User: The target is the divalent-cation tolerance protein CutA from Gemmatimonadetes.

Target sequence: MGSREPFRGGARGPAPAPGVCVVFVTGPDRDVLLALGRTLVEERLAACASVLGGVRSVFRWGAAVEEAEEALAILKTTRARLEELTVRIRALHSYDEPEVVAVPAAGGSASYLAWVAGAVADG

Starting nanobody binder, numbered sequentially: QVQLQESGGGLVQAGGSLRLSCAASGSIASFSSSTWYRQAPGKQREWVATMPRTGAILYASSVEGRFTLSRDNAKNTVYLQMNSLKPEDTAVYYCNLRRNRPGYWGQGTQVTVSS

The predicted pose of the binder on its target:
Amino acid sequence: MGSREPFRGGARGPAPAPGVCVVFVTGPDRDVLLALGRTLVEERLAACASVLGGVRSVFRWGAAVEEAEEALAILKTTRARLEELTVRIRALHSYDEPEVVAVPAAGGSASYLAWVAGAVADG
Amino acid sequence: QVQLQESGGGLVQAGGSLRLSCAASGSIASFSSSTWYRQAPGKQREWVATMPRTGAILYASSVEGRFTLSRDNAKNTVYLQMNSLKPEDTAVYYCNLRRNRPGYWGQGTQVTVSS
């Protein structure tokens, strides 16, 4: 009697989270991040990049709390592409240790999420 | 601390070329990026080009195809080759070297392109 999988651990729960990830990237200004985002979209590592200027960042720098003028890029990709995307961002970014933080999408418009997945499939 | 000195600016006729240099007092190989910005009188500073430590060099669309970034690690110098200059390229050009958010800035070099 194999109850390990289908009987106990195979409960029909909610579907897994979508494979789409939202990725946050900060950088020194809007134009730098837009150029970075364009490259990532052209390379099919991100489906899109949205860039906001006018960001004020507060952070610890050694013993001090510092502030900087920055921009924020919001990218959409898939879990399957996330590692390659992160490596590529680090290679192209102006900072040694850039903020590259991904959050899985909990859900959304099915057609939009499918579009994201198609846009980054096997670039 | 790293000190930066821009040079190579000057007056040039439209269609001409200039090569800007950004000499660093320390090794430039340790920086994650080299960036040029420019600022014309009465305007906000605008990004021109970024050379990350690895990967492709990124250019503003207004200069792509005309400007070329390069570096010489042995001389601790970053270069901006500017060809096919236009009056719209007139500005003070600033070099920025960055490891992380705090970067090092030079004092700028004036480029004036006459029509």

Expert: All structures and effects on binding here are a model's predictions, not measured results.

User: The first step swaps threonine 54 to phenylalanine in the binder's CDR2. Thr54 only grazes the target's Ala91 and Leu92. Is the predicted effect on affinity positive, negative, or null?

Expert: Negative. The variant has no reliable pose, perhaps because an aromatic ring is too bulky beside that target helix. The starting design stays.

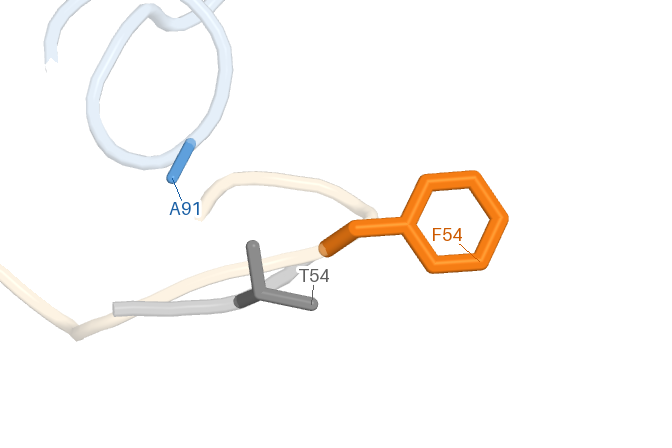
Threonine 54 to phenylalanine near the target's Ala91, with the old side chain gray, the new one orange and target residues blue. Here and below, any dashes link polar atoms that lie close in one sampled model; the discussion ignores those that don't recur across predictions.

User: In CDR1, the binder's Ser33 rests against the target's Ser94 and hydrogen-bonds to its backbone. Swapping serine 33 to isoleucine would impair recognition. True?

Expert: True, predicted recognition is severely impaired. No convincing complex forms. A large, branched side chain probably cannot fit so close to the target's loop.

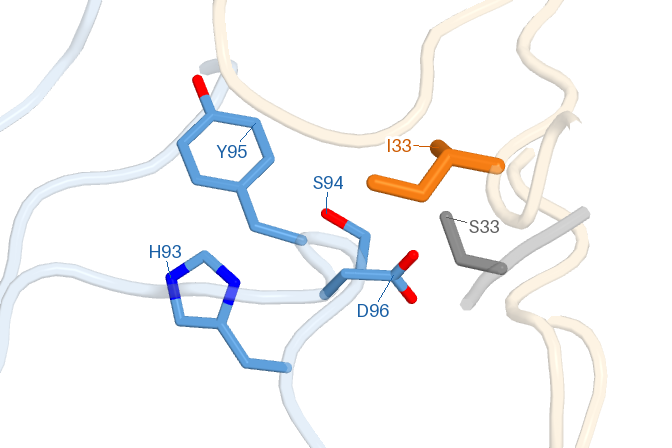
Serine 33 to isoleucine, with the target's His93, Ser94, Tyr95 and Asp96.

User: Nearby, the binder's Ser30 just brushes the target's Asp96. Does serine 30 to aspartate enhance binding?

Expert: No, predicted binding is essentially unaltered. Asp30 makes no lasting contact, so its charge likely stays clear of the target. The swap is not kept.

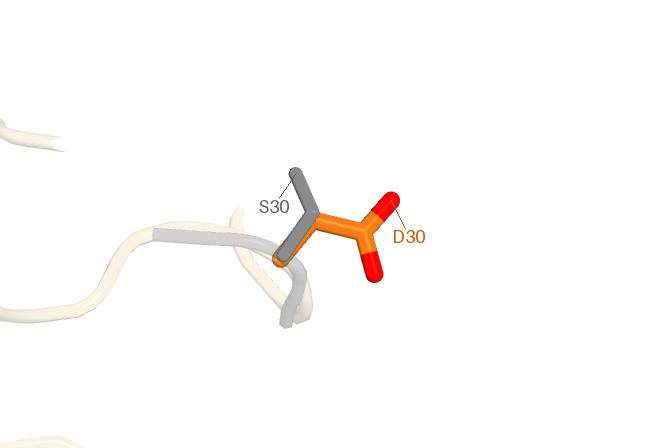
Serine 30 to aspartate, with no target residue close enough to draw.

User: Back at the serine that bonds to the target's Ser94, is serine 33 to glutamine an upgrade or a downgrade?

Expert: A large predicted downgrade, with no dependable pose. Glutamine can hydrogen-bond too, but it is much longer, which again suggests a shortage of room.

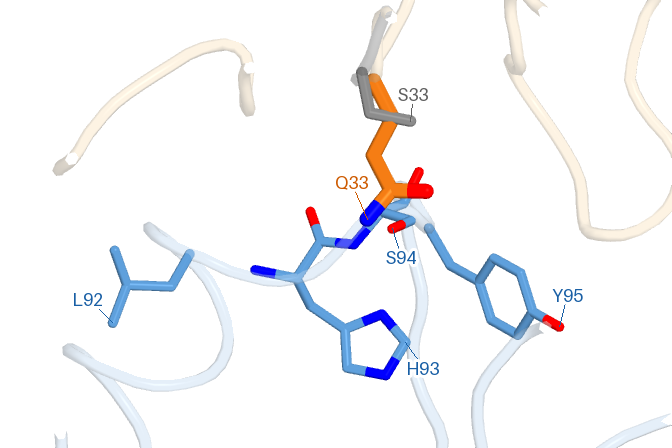
Serine 33 to glutamine, laid onto the earlier design's pose, with the target's Leu92 through Tyr95.

User: In CDR3, the binder's Arg101 lies against the target's Phe59, Glu70 and Tyr95, forming a salt bridge with Glu70. Does arginine 101 to tyrosine disrupt association?

Expert: Yes, predicted association is disrupted, and the placement becomes uncertain. Tyrosine might suit the aromatic neighbors, but it has no positive charge for Glu70, a likely cost.

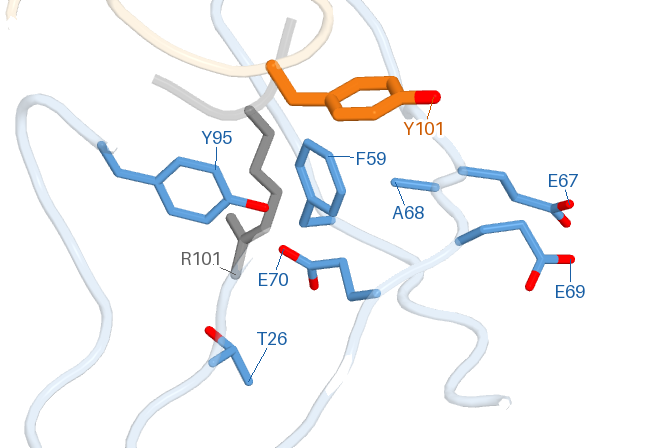
Arginine 101 to tyrosine, with target residues including Phe59, Glu70 and Tyr95.

User: The binder's Ser32 hydrogen-bonds to the backbone of the target's Ser94 and Asp96, and touches Tyr95 and Asp96. Does the serine 32 to glutamate variant bind more tightly than the best design so far?

Expert: No, it is predicted to bind far less tightly, and it finds no clear pose. Glutamate probably crowds the loop, cannot donate the hydroxyl's hydrogen bond, and brings a negative charge close to Asp96.

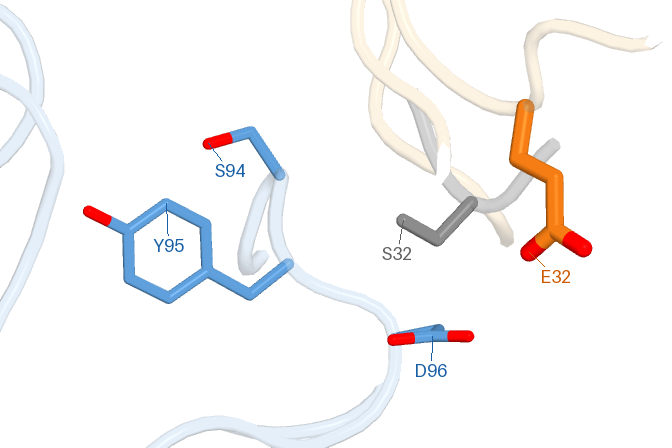
Serine 32 to glutamate, with the target's Ser94, Tyr95 and Asp96.

User: The binder's Arg98, in CDR3, leans on the target's Pro28, Ser94 and Tyr95. Is the effect of arginine 98 to leucine positive, negative, or null?

Expert: Negative for predicted affinity, with no trustworthy pose. Arg98 has no salt bridge to lose, so its long reach across these loop residues may be what leucine lacks.

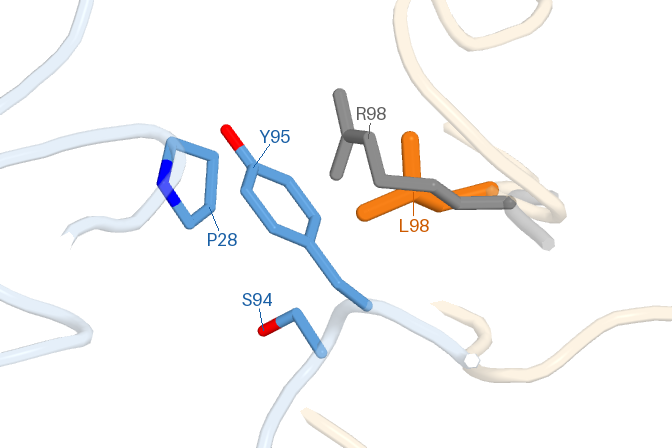
Arginine 98 to leucine, with the target's Pro28, Ser94 and Tyr95.

User: Swapping serine 33 to proline, at the contact with the target's Ser94, would impair recognition. True?

Expert: True, the modelled loss is large, and the binder has no settled position. Proline's ring may crowd the contact or bend CDR1 out of shape.

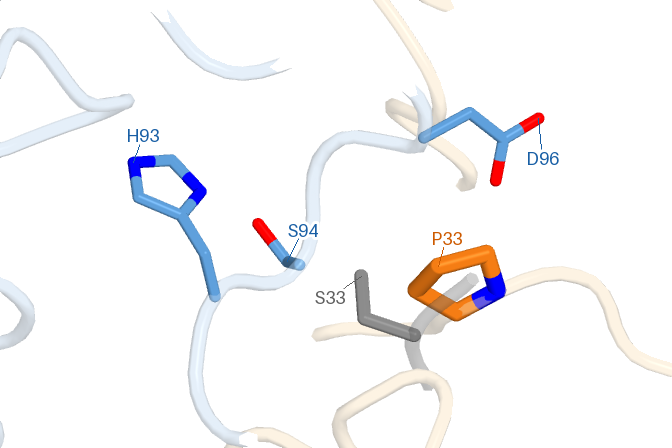
Serine 33 to proline, with the target's His93, Ser94 and Asp96.

User: Does serine 33 to threonine, which keeps a hydroxyl near the target's Ser94, enhance binding?

Expert: No, it sharply reduces predicted binding and leaves the pose in doubt. Threonine adds only a methyl group, so even one branch appears to be too much here.

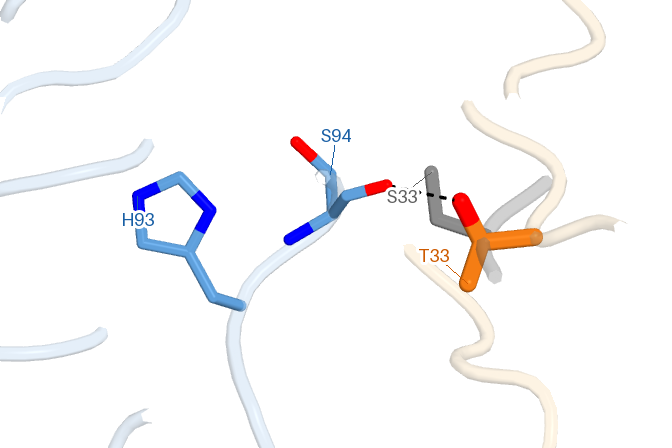
Serine 33 to threonine, with the target's His93 and Ser94.

User: Returning to the arginine against the target's Pro28, Ser94 and Tyr95, is arginine 98 to histidine an upgrade or a downgrade?

Expert: A predicted downgrade, again without a reliable complex. Like leucine, histidine is shorter and largely uncharged, so either reach or charge could explain the preference for arginine.

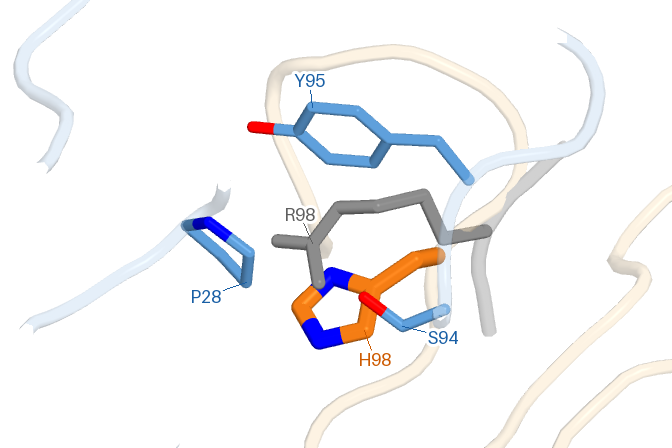
Arginine 98 to histidine, with the target's Pro28, Ser94 and Tyr95.

User: The binder's Pro102, in CDR3, has no stable contact with the target. Does proline 102 to arginine disrupt association?

Expert: No, predicted association is strongly promoted. Arg102 forms a salt bridge with the target's Glu66, while the binder's Ser32 and Arg99 lose their hydrogen bonds to the backbone of the target's Asp96. The new charge pair probably helps, and removing proline may let CDR3 settle differently. This becomes the best design so far.

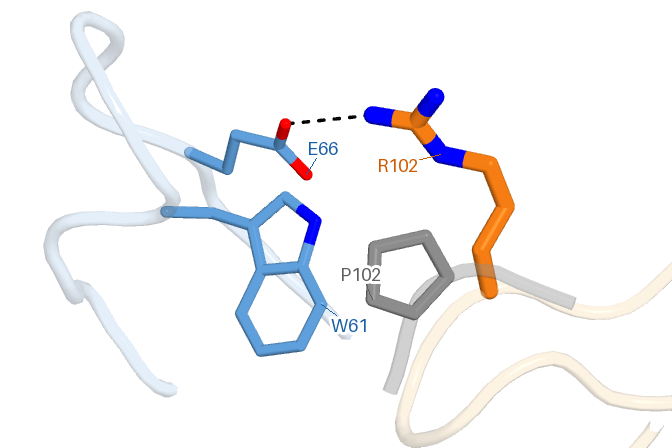
Proline 102 to arginine, with the target's Trp61 and Glu66.

User: In that design, the binder's Asn100 touches the target's Trp61 and hydrogen-bonds to the backbone of Asp96. Does the asparagine 100 to tryptophan variant bind more tightly than the best design so far?

Expert: No, far less tightly in the prediction. Trp100 contacts the target's Phe59, Trp61, Tyr95 and Glu97, bonding to the backbone of Glu97 instead of Asp96. The binder's Arg101 also gains a hydrogen bond to the target's Ser57. These added contacts do not explain the drop, though the lost Asp96 bond may matter.

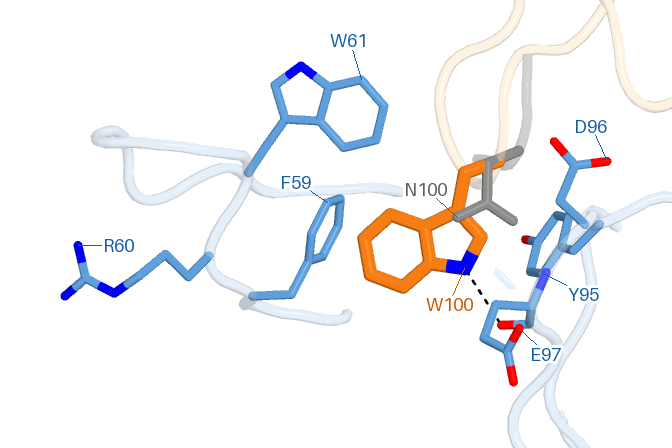
Asparagine 100 to tryptophan, with target residues including Phe59, Trp61, Tyr95, Asp96 and Glu97.

User: The binder's Arg101 still touches the target's Phe59 and Tyr95 and pairs with Glu70. Is the effect of arginine 101 to alanine positive, negative, or null?

Expert: Negative for computed affinity. Ala101 keeps only the Phe59 contact. Both a large and a small neutral replacement fall short, suggesting that the salt bridge matters.

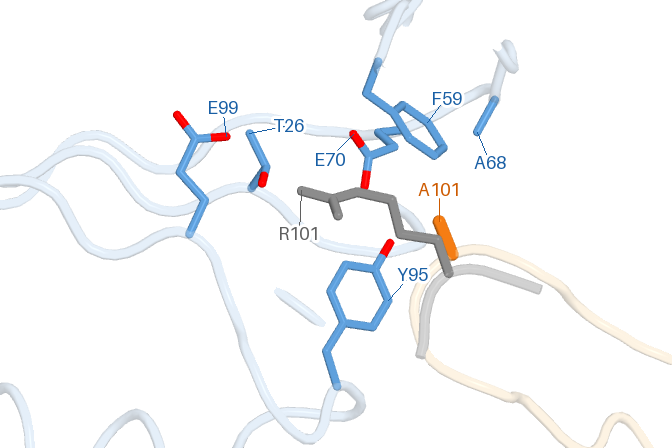
Arginine 101 to alanine, with target residues including Phe59, Glu70 and Tyr95.

User: The binder's Leu58, in CDR2, sits against Ala35 and Leu36 on a target helix. Swapping leucine 58 to arginine would impair recognition. True?

Expert: True, predicted recognition suffers badly, and no credible pose emerges. A long, charged side chain is probably a poor match for this nonpolar patch.

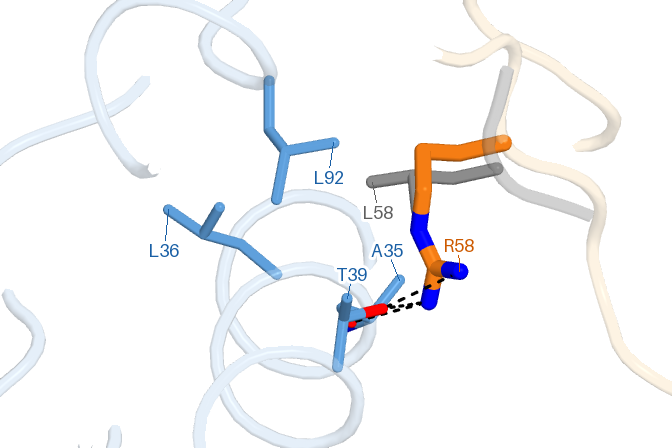
Leucine 58 to arginine, with the target's Ala35, Leu36, Thr39 and Leu92.

User: The binder's Ser33 still touches the target's Ser94 and bonds to its backbone. Does serine 33 to alanine enhance binding?

Expert: Yes, it enhances predicted binding. Ala33 stays against Ser94 without the hydrogen bond, and the binder's Ser32 stops packing against the target's Asp96. Since every larger replacement does much worse, albeit before Arg102 is added, small size seems to count for more than the hydroxyl. Ala33 joins Arg102 in the best design so far.

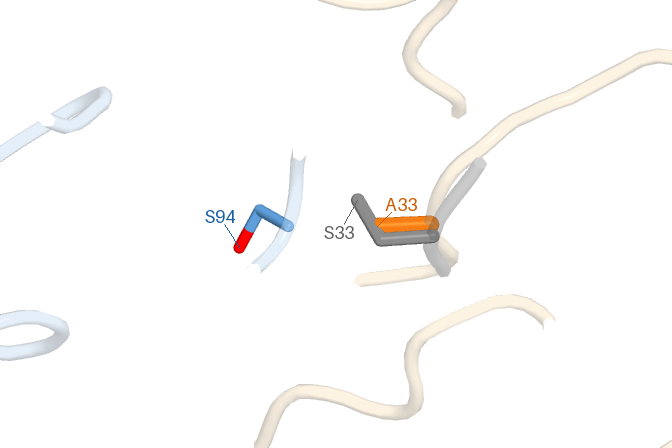
Serine 33 to alanine, with the target's Ser94.

User: The binder's Pro52, in CDR2, rests on the target's Leu92. Is proline 52 to alanine an upgrade or a downgrade?

Expert: A predicted upgrade, and it is kept. Ala52 preserves the Leu92 contact, and the binder's Ala56 now reaches Leu92 too. Removing the rigid ring may let CDR2 fit more closely around the helix.

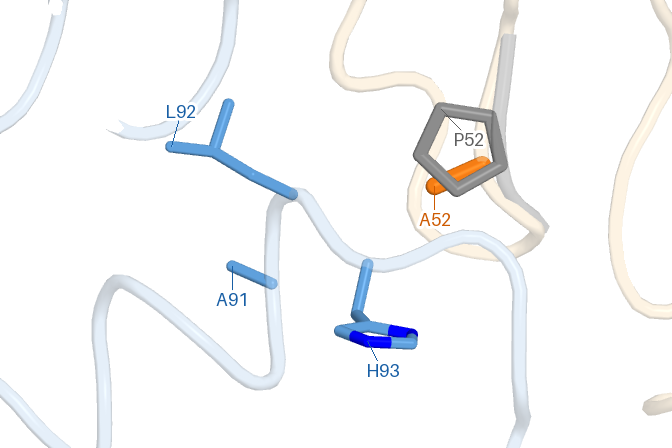
Proline 52 to alanine, with the target's Ala91, Leu92 and His93.

User: Which design is best overall?

Expert: The one combining Ala33, Ala52 and Arg102. It is predicted to bind far better than the start, with a confidently modelled interface.

Final sequence: QVQLQESGGGLVQAGGSLRLSCAASGSIASFSASTWYRQAPGKQREWVATMARTGAILYASSVEGRFTLSRDNAKNTVYLQMNSLKPEDTAVYYCNLRRNRRGYWGQGTQVTVSS

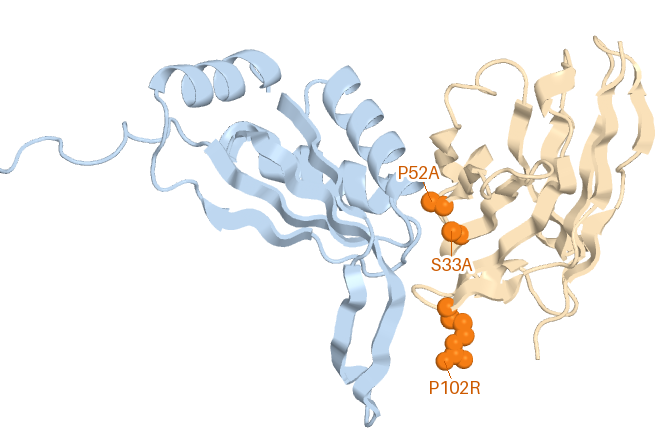
The final complex, with the target pale blue, the binder pale orange and the side chains that differ from the start as orange spheres.

User: What does this target want from a binder?

Expert: Against the target's loop from Ser94 to Asp96, the predictions favor small binder residues: Ser32 for a backbone hydrogen bond and Ala33 for a close fit. They also favor a compact, polar Asn100 bonding to the backbone of Asp96, and a long Arg98 against the target's Pro28 and Tyr95.

Positive charge suits the target's acidic residues. The binder's Arg101 pairs with Glu70, and its Arg53, never varied, pairs with Asp96. Arg102 brings the largest predicted gain, although its bridge to the target's Glu66 is not among the final contacts, so that bridge may not be the whole reason.

The target's helices take mostly nonpolar partners. The binder's Ala52, Ala56 and Leu58 gather around Leu92, with Leu58 also covering Ala35 and Leu36, while Thr54 now hydrogen-bonds to the backbone of Ala91. In the framework, the unvaried Trp47 lies on the target's Asp31, Val32 and Ala35, and Tyr37 bonds to Asp29.

The predictions argue against anything larger than serine at binder position 33, glutamate at 32, bulky rings at 54 or 100, arginine at 58, and giving up the arginines at 98 and 101.